# Mutating an antibody Fv against CutA

The starting design was an antibody Fv set against one face of CutA, a bacterial divalent-cation tolerance protein.

Target: MTVEPEILVLSTTPTRAEAERLGRLLVDKKLVACVNIIPQITSIFLWEDSVATEEEVLLLMKSTMGRFDDIEKLIKEHHSYSVPEIIATPILKGSREYLSWIHEVTSRTS

Starting design: VH: QVQLVQSGAEVRKPGASVKVSCKASGDTIRYSLISWVRQAPGQGLEWMGSIIPILGETAYAQKFQGRVTITADESTSTAYMELSSLRSEDTAIYYCARGHMWSYALLSWGKGTLVTVSS VL: DIQMTQSPSTLSASIGDRVTITCRASEGIKNWLAWYQQKPGKAPKLLIYKASKLQSGAPSRFSGSGSGTDFTLTISSLQPDDFATYYCQQDKTDPLTFGGGTKLEIK

Co-folded model of the target and the binder:
Amino acid sequence: MTVEPEILVLSTTPTRAEAERLGRLLVDKKLVACVNIIPQITSIFLWEDSVATEEEVLLLMKSTMGRFDDIEKLIKEHHSYSVPEIIATPILKGSREYLSWIHEVTSRTS
Amino acid sequence: QVQLVQSGAEVRKPGASVKVSCKASGDTIRYSLISWVRQAPGQGLEWMGSIIPILGETAYAQKFQGRVTITADESTSTAYMELSSLRSEDTAIYYCARGHMWSYALLSWGKGTLVTVSS
Amino acid sequence: DIQMTQSPSTLSASIGDRVTITCRASEGIKNWLAWYQQKPGKAPKLLIYKASKLQSGAPSRFSGSGSGTDFTLTISSLQPDDFATYYCQQDKTDPLTFGGGTKLEIK
Repeated sequence: MTVEPEILVLSTTPTRAEAERLGRLLVDKKLVACVNIIPQITSIFLWEDSVATEEEVLLLMKSTMGRFDDIEKLIKEHHSYSVPEIIATPILKGSREYLSWIHEVTSRTS
Repeated sequence: QVQLVQSGAEVRKPGASVKVSCKASGDTIRYSLISWVRQAPGQGLEWMGSIIPILGETAYAQKFQGRVTITADESTSTAYMELSSLRSEDTAIYYCARGHMWSYALLSWGKGTLVTVSS
Repeated sequence: DIQMTQSPSTLSASIGDRVTITCRASEGIKNWLAWYQQKPGKAPKLLIYKASKLQSGAPSRFSGSGSGTDFTLTISSLQPDDFATYYCQQDKTDPLTFGGGTKLEIK
């Protein structure tokens, strides 16, 4: 057990199929405890000095801060975008049992 | 690995106050539980209180309520415990210890600060 | 407040012995219990958390068991490094409370 907090990690993909593939891979490698997939979002952003609109899929990942670099590496290796969105925020409060489970699943064990 | 570095031994007279510091060298305390635990000579461990800096949440053992104040300075990664109205019974080693925000098990401990209260 | 009763208060044992230390909570604490080892002049060191989870770096001869109110720390084969005082601690609710300690001595 470490003192590092649990985190919520957000990323987007162009398709649900890619989101599901990434999510299964992340969970299988125990880099995240859980992925929630929101199948359709509208993304509005600046691209080359113009406002762009895209339909995307959102991944909500539950993990621990110490796993972030590994999560980022895996997503970059398998993501179709050249600069994928990957951001995290600490989970400040939650049920102790649920947060403990996230910690246990994502623990670095050998 | 984070080390908790505590301030040096203190000698005080009854009725005075003491403030002990606890610095997390090379890491932030923002996302941690910081607890203060004391041990009188030849006695067991006694929890005094805790702080979770990012939440600004403190908790105190009822025995120390009104005499103890626990604070944190995130910019220096340092927690403080101040005990007022000292009595000879407050002579003890004072430990700071660091745990997870949802698990209060104390993963790492400072080396302790001896506080002696004598007239 | 949750009272933590440890027994025995002192235990004499020989190298190689299987050692058992018990801890009882005055009310149910599920598995929110930790075990610490303390040597003279040193800070306590976490051995076990959540009643049965071995902390990283703790020797595998240490194990914890129990849930609810009754908990046990076991040392499967006592080593010279294990002579110390052991404390249980509930971390279910404030105030966090410790057992009175068990001093493990060489027979």

Numbering is sequential along each chain. HC and LC mark the antibody's heavy and light chains, and unprefixed residues belong to the target. All structures and binding effects described here were computed rather than measured.

CDR-H3 lay across the target's N-terminal stretch, M1 to E6, and reached the helix running from R96 to E104. The light chain met that helix too, with LC W32 against R96, and LC K30 and LC K50 paired with E97 and E104. CDR-H2 covered the loop residues L92 and K93, while HC Y31 rested on P5 and P90.

## HC H100T + M101K + Y104W, LC Y49W

HC H100 touched V3 and hydrogen-bonded to E6 and the E4 backbone. HC M101 lay against L92, HC Y104 against R96 and LC Y49 against M1. The modelled interface improved, and the mutant was carried forward.

HC T100 kept only V3, but HC K101 formed a salt bridge with E6 and a hydrogen bond to the I91 backbone, plausibly a good exchange. Both new tryptophans kept their predecessors' partners. HC W102 gained M1 and a hydrogen bond to H103, while HC Y31 lost P90 and HC L107 lost T2 and V3.

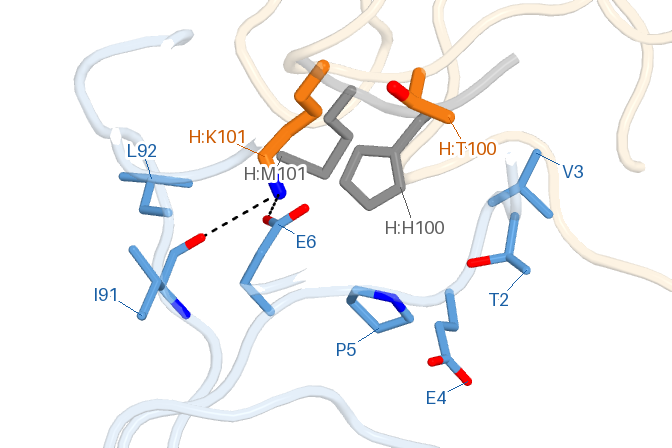
HC H100T + M101K near V3, E6, I91 and L92, with old side chains gray, new ones orange and target residues blue. Throughout, dashed lines are the polar contacts of just the one model drawn; the text follows the consensus of the predictions, so the two can differ.

## HC Y31F + L107Y

HC Y31 now touched only P5, and HC L107 only M1. Changing both was predicted to boost binding, making this the best design so far.

HC F31 reached both P5 and P90, whose nonpolar rings suit an aromatic face. HC Y107 spanned M1 and V3, while HC R98 lost V3. Either mutation could have supplied the gain.

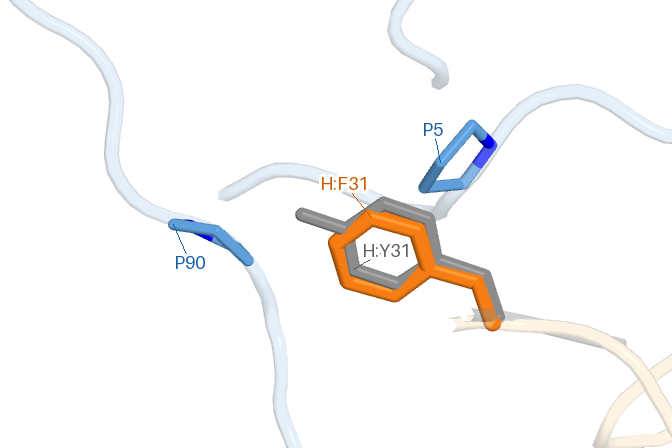
HC Y31F beside P5 and P90.

## HC E57S + K101I + W102F

HC E57 paired with K93, and HC K101 with E6. HC W102 lay among M1, L99, S100 and H103, hydrogen-bonding to H103 and, through the backbone, to R96. The modelled interface deteriorated sharply.

No reliable pose emerged. Serine and isoleucine cannot form salt bridges, and phenylalanine lacks the indole NH, so each mutation was a plausible cause.

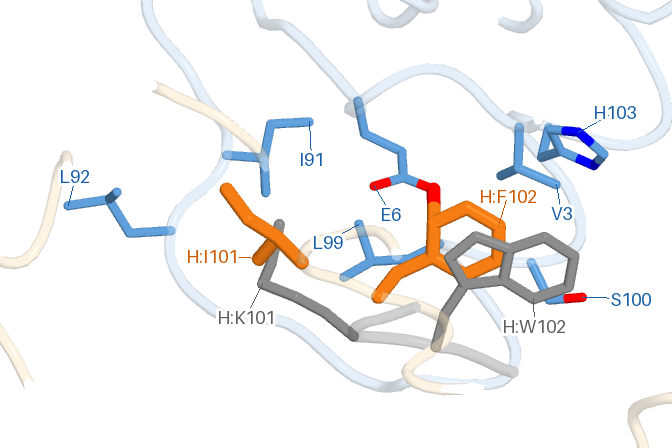
HC W102F + K101I among E6, I91, L99 and H103.

## HC L55S + T100N + S103R, LC W32M

HC L55 covered L92 and K93, HC T100 touched V3, HC S103 grazed M1 and R96, and LC W32 lay against R96 and E97. This mutant was predicted to diminish binding greatly.

Its placement was uncertain. Lost nonpolar surface may have mattered, as may a new positive charge near R96.

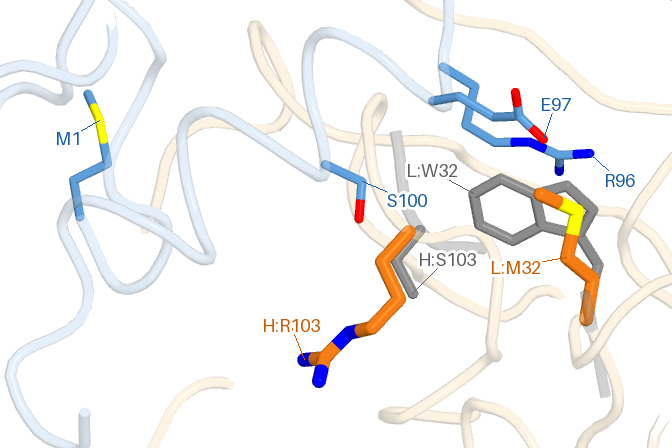
LC W32M and HC S103R near M1, R96 and E97.

## HC Y107R, LC W32F

HC Y107 covered M1 and V3, and LC W32 covered R96 and E97. Replacing them brought a large deterioration in the modelled interface, with no dependable pose.

Arginine seems a poor match for two hydrophobic side chains, though the smaller light-chain ring could also have contributed.

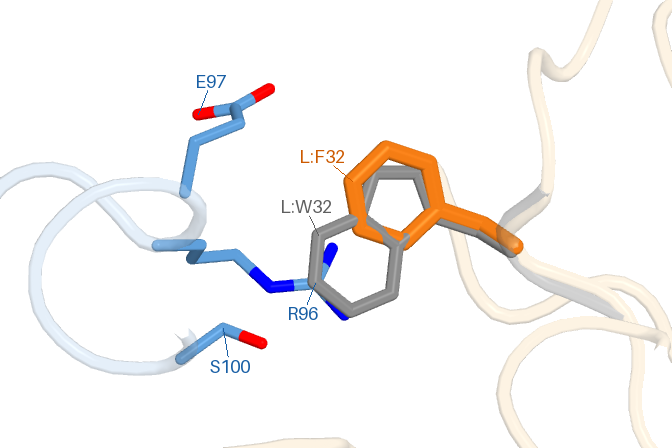
LC W32F, overlaid on the earlier design's pose, beside R96, E97 and S100.

## HC F31Y + Y107K

HC F31 sat on the two prolines, and HC Y107 on M1 and V3. The pair of mutations was predicted to diminish binding severely.

The Fv could not be placed with confidence. Since HC Y31 had been accommodated earlier, the lysine's charge was the likelier problem.

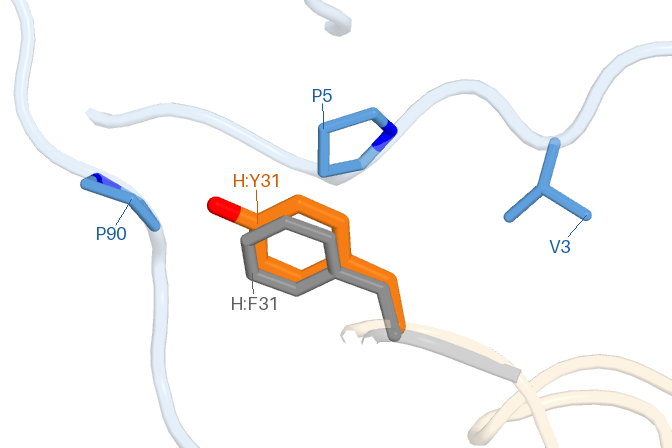
HC F31Y near V3, P5 and P90.

## HC T100P + W102F + Y107K, LC W49F

HC T100, HC Y107 and LC W49 shared the M1–V3 patch, and HC W102 linked M1 to the helix. Again the modelled interface deteriorated badly, leaving no trustworthy pose.

Two tryptophans shrank, a charge arrived and proline constrained the CDR-H3 backbone. Their effects could not be separated.

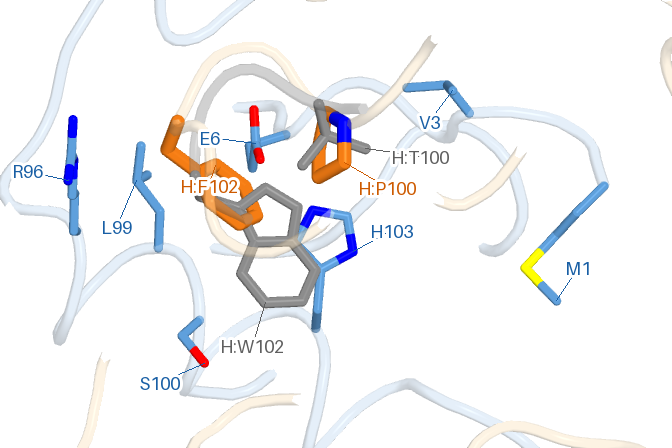
HC W102F + T100P near M1, V3, L99 and H103.

## HC S103V + W104E, LC W49M

HC S103 only brushed M1 and R96, whereas HC W104 rested on R96 and LC W49 on M1. These mutations were predicted to diminish binding substantially.

HC E104 still touched R96 but formed no salt bridge, LC M49 kept M1, and HC V103 grazed R96 and S100. HC W102 gained E6 but lost M1 and its H103 hydrogen bond, and HC K101 bonded to the L92 backbone. The loop had apparently settled less favorably.

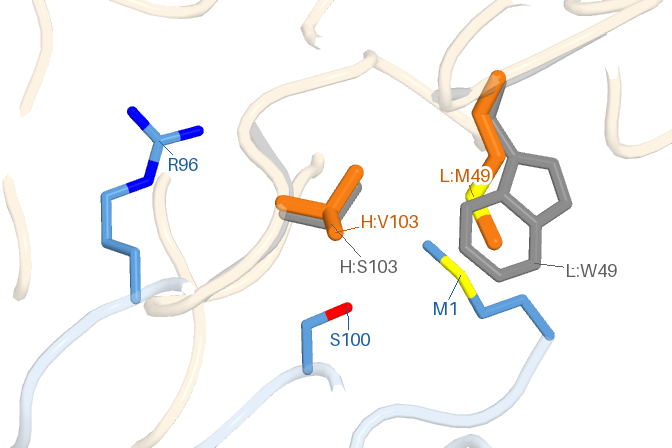
HC S103V and LC W49M near M1, R96 and S100.

## HC I54F + S103V + W104D

HC I54 touched L92, HC S103 lay at the edge of M1 and R96, and HC W104 covered R96. The modelled interface deteriorated markedly.

HC F54 kept L92 and HC V103 met M1, but HC D104 scarcely reached R96. Arginine can stack against aromatic rings, and a ring may serve better here than an opposite charge. Both acidic mutants also carried HC S103V, however.

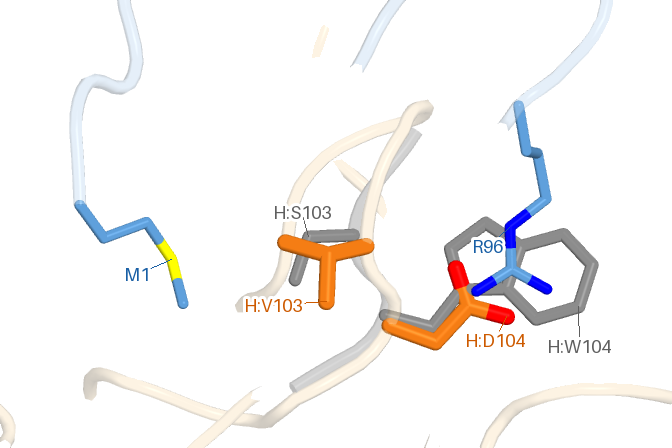
HC S103V + W104D beside M1 and R96.

## HC K101F + Y107F

HC K101 engaged E6 and the I91 backbone, while HC Y107 lay over M1 and V3. The two phenylalanines were predicted to diminish binding greatly, and the pose was unresolved.

HC Y107F removed only a hydroxyl, so suspicion fell mainly on the loss of the lysine's polar bonds.

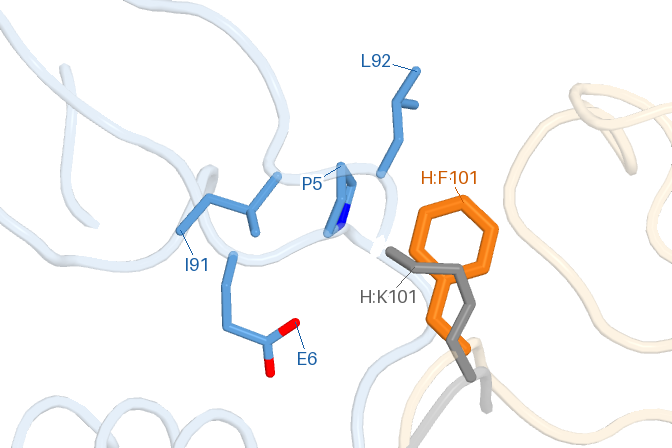
HC K101F near P5, E6, I91 and L92.

## HC F31Y + E57Y + W102R, LC K50T

HC F31 touched the prolines, HC E57 paired with K93, HC W102 lay along the helix, and LC K50 hydrogen-bonded to S100. A steep deterioration of the modelled interface followed.

No convincing pose remained. Arginine would probably fit poorly where the indole had met M1 and L99, but polar contacts on either side were also at stake.

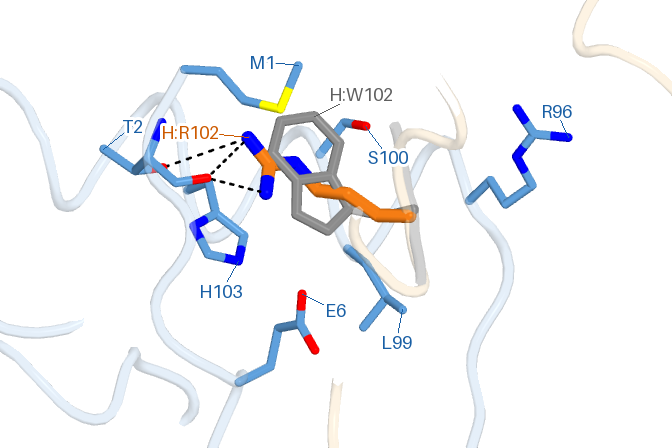
HC W102R among M1, R96, L99 and H103.

## HC T28S + Y107L, LC W49Y + K92L

HC T28 had no persistent target contact. HC Y107 touched M1 and V3, LC W49 touched M1, and LC K92 made a backbone hydrogen bond to R96. The mutant was predicted to diminish binding and was dropped.

HC S28 stayed clear and LC L92 kept the backbone bond. HC L107 lost V3, which HC R98 regained, while LC Y49 and LC Q55 hydrogen-bonded to the M1 backbone. Those bonds apparently did not compensate for reduced aromatic cover.

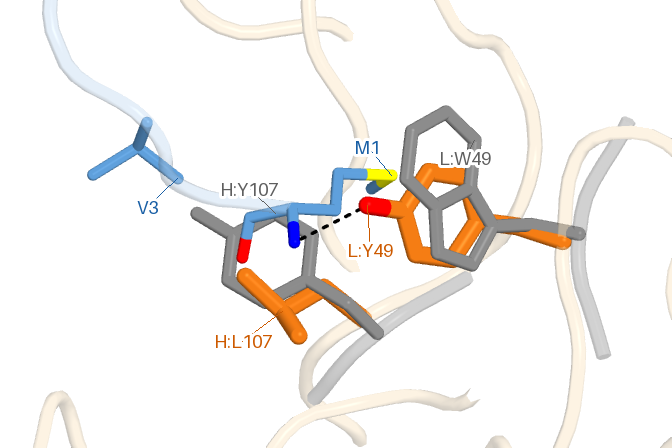
HC Y107L and LC W49Y beside M1 and V3.

## HC I54V + S103L, LC K92D

HC I54 lay against L92, HC S103 skimmed M1 and R96, and LC K92 had its backbone bond to R96. The modelled interface improved, and this became the best design so far.

HC L103 settled against M1, and HC K101 added contact with L92. HC V54 and LC D92 only grazed L92 and R96, respectively. Better burial of M1 was a plausible reason, as was removing a positive charge near R96, but neither was tested alone.

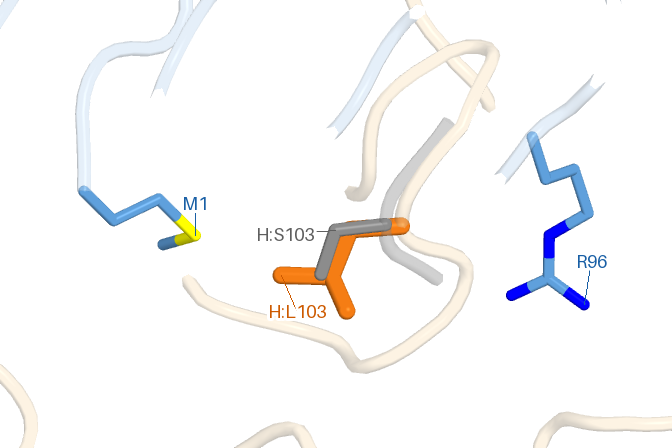
HC S103L beside M1 and R96.

## HC F31Y + V54A, LC W32F

HC F31 covered both prolines, HC V54 grazed L92, and LC W32 rested on R96. Together the mutations were predicted to diminish binding.

Each new residue kept the same partners, so the contacts did not explain the loss.

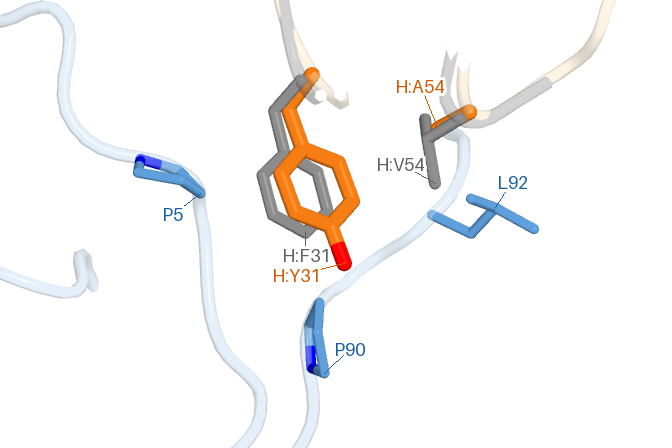
HC F31Y + V54A near P5, P90 and L92.

## HC K101E + W104Y + Y107D, LC W49Y

HC K101 engaged E6, I91 and L92, HC W104 covered R96, and HC Y107 and LC W49 shared M1. The modelled interface deteriorated drastically, with no credible pose.

Glutamate would be expected to repel E6, and aspartate to sit badly against M1 and V3. The tyrosines, both present in the starting design, were less suspect.

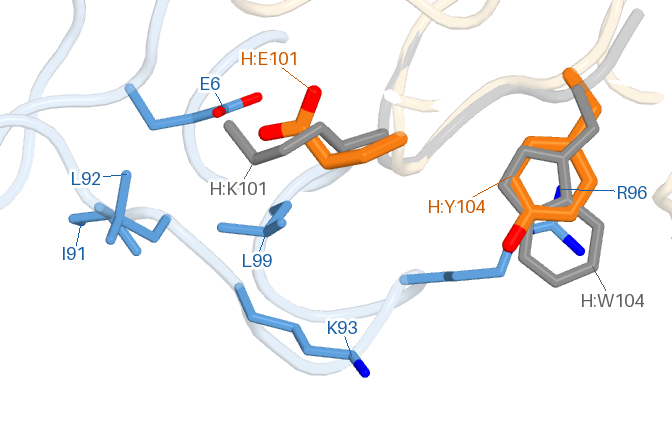
HC K101E + W104Y near E6, I91, L92 and R96.

## HC L55V + T100N

HC L55 spanned L92 and K93, and HC T100 touched V3. Though chemically modest, these mutations were predicted to diminish binding strongly.

HC V55 lost K93 and hardly reached L92, HC N100 merely skimmed M1 to V3, and HC W102 lost M1. Looser packing at both sites was the likely cost.

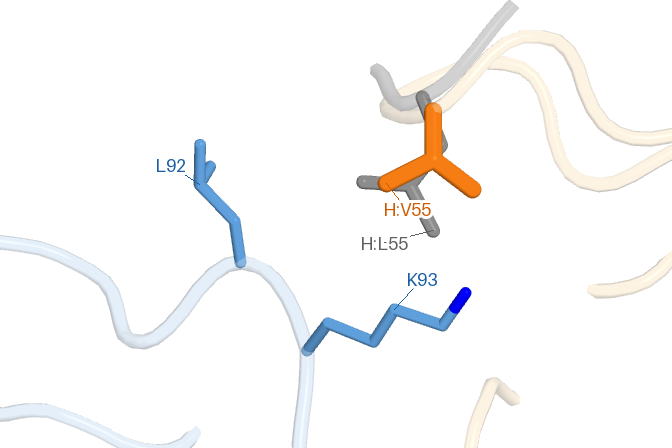
HC L55V beside L92 and K93.

## HC F31L + T100A

HC F31 lay across P5 and P90, with HC T100 on V3. The modelled interface deteriorated considerably.

HC L31 kept only P5. HC A100 still touched V3, but HC W102 again lost M1, suggesting that threonine helped position the loop. A salt bridge gained between LC K50 and E104 did not offset the losses.

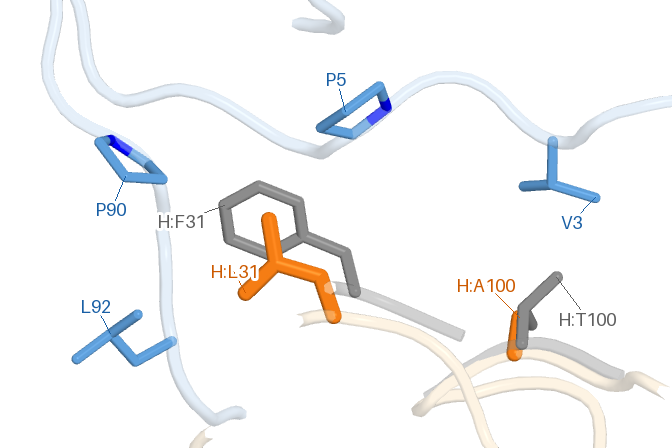
HC F31L + T100A near V3, P5 and P90.

## HC F31Y + Y107H, LC Q55Y

HC F31 touched both prolines, HC Y107 covered M1 and V3, and LC Q55 just reached M1. This combination was predicted to diminish binding and was not kept.

LC Y55 made fuller contact with M1, and HC H107 kept both partners, but HC Y31 lost P90 and HC K101 lost L92. Those losses, or histidine's smaller, more polar ring, may have outweighed the gain.

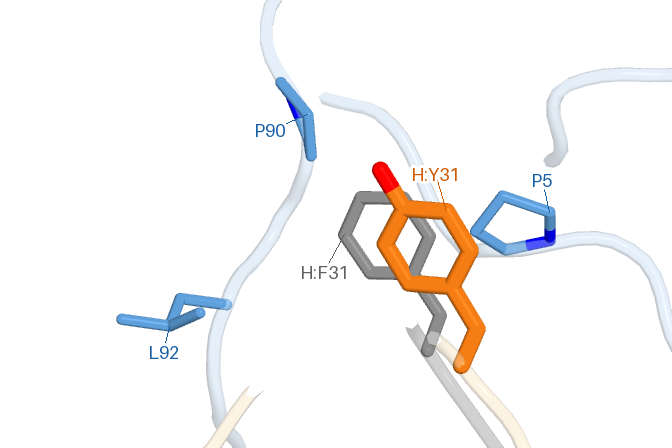
HC F31Y near P5, P90 and L92.

## The final design and what CutA wants

The best design overall carried HC Y31F + I54V + H100T + M101K + S103L + Y104W + L107Y and LC Y49W + K92D. Its modelled interface was greatly improved over the start, although confidence in it was only moderate.

Final design: VH: QVQLVQSGAEVRKPGASVKVSCKASGDTIRFSLISWVRQAPGQGLEWMGSIIPVLGETAYAQKFQGRVTITADESTSTAYMELSSLRSEDTAIYYCARGTKWLWALYSWGKGTLVTVSS VL: DIQMTQSPSTLSASIGDRVTITCRASEGIKNWLAWYQQKPGKAPKLLIWKASKLQSGAPSRFSGSGSGTDFTLTISSLQPDDFATYYCQQDDTDPLTFGGGTKLEIK

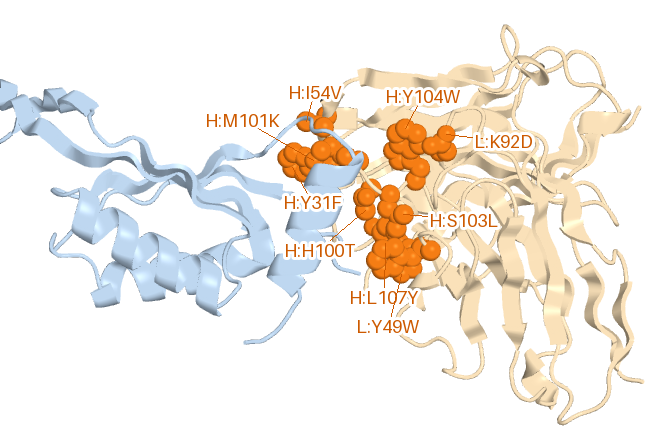
The final complex, with the target pale blue, the Fv pale orange and side chains that differ from the start as orange spheres.

Because mutations always came in groups, preferences at single positions remain inferences. The predictions favored broad nonpolar cover of M1 and V3, supplied by HC L103, HC Y107 and LC W49, with the small, branched HC T100 alongside. They also favored phenylalanine at HC 31 across P5 and P90, and leucine at HC 55 over L92 and K93. On the helix they favored tryptophans: HC W102 along L99 to H103, and HC W104 and LC W32 against R96.

Specific charge pairs completed the modelled interface: HC K101 with E6, HC E57 with K93, LC K30 with E97 and LC D91 with R96. The predictions argued against charge at HC 107, acids at HC 104, shorter side chains at HC 55, and replacing HC K101 or HC W102.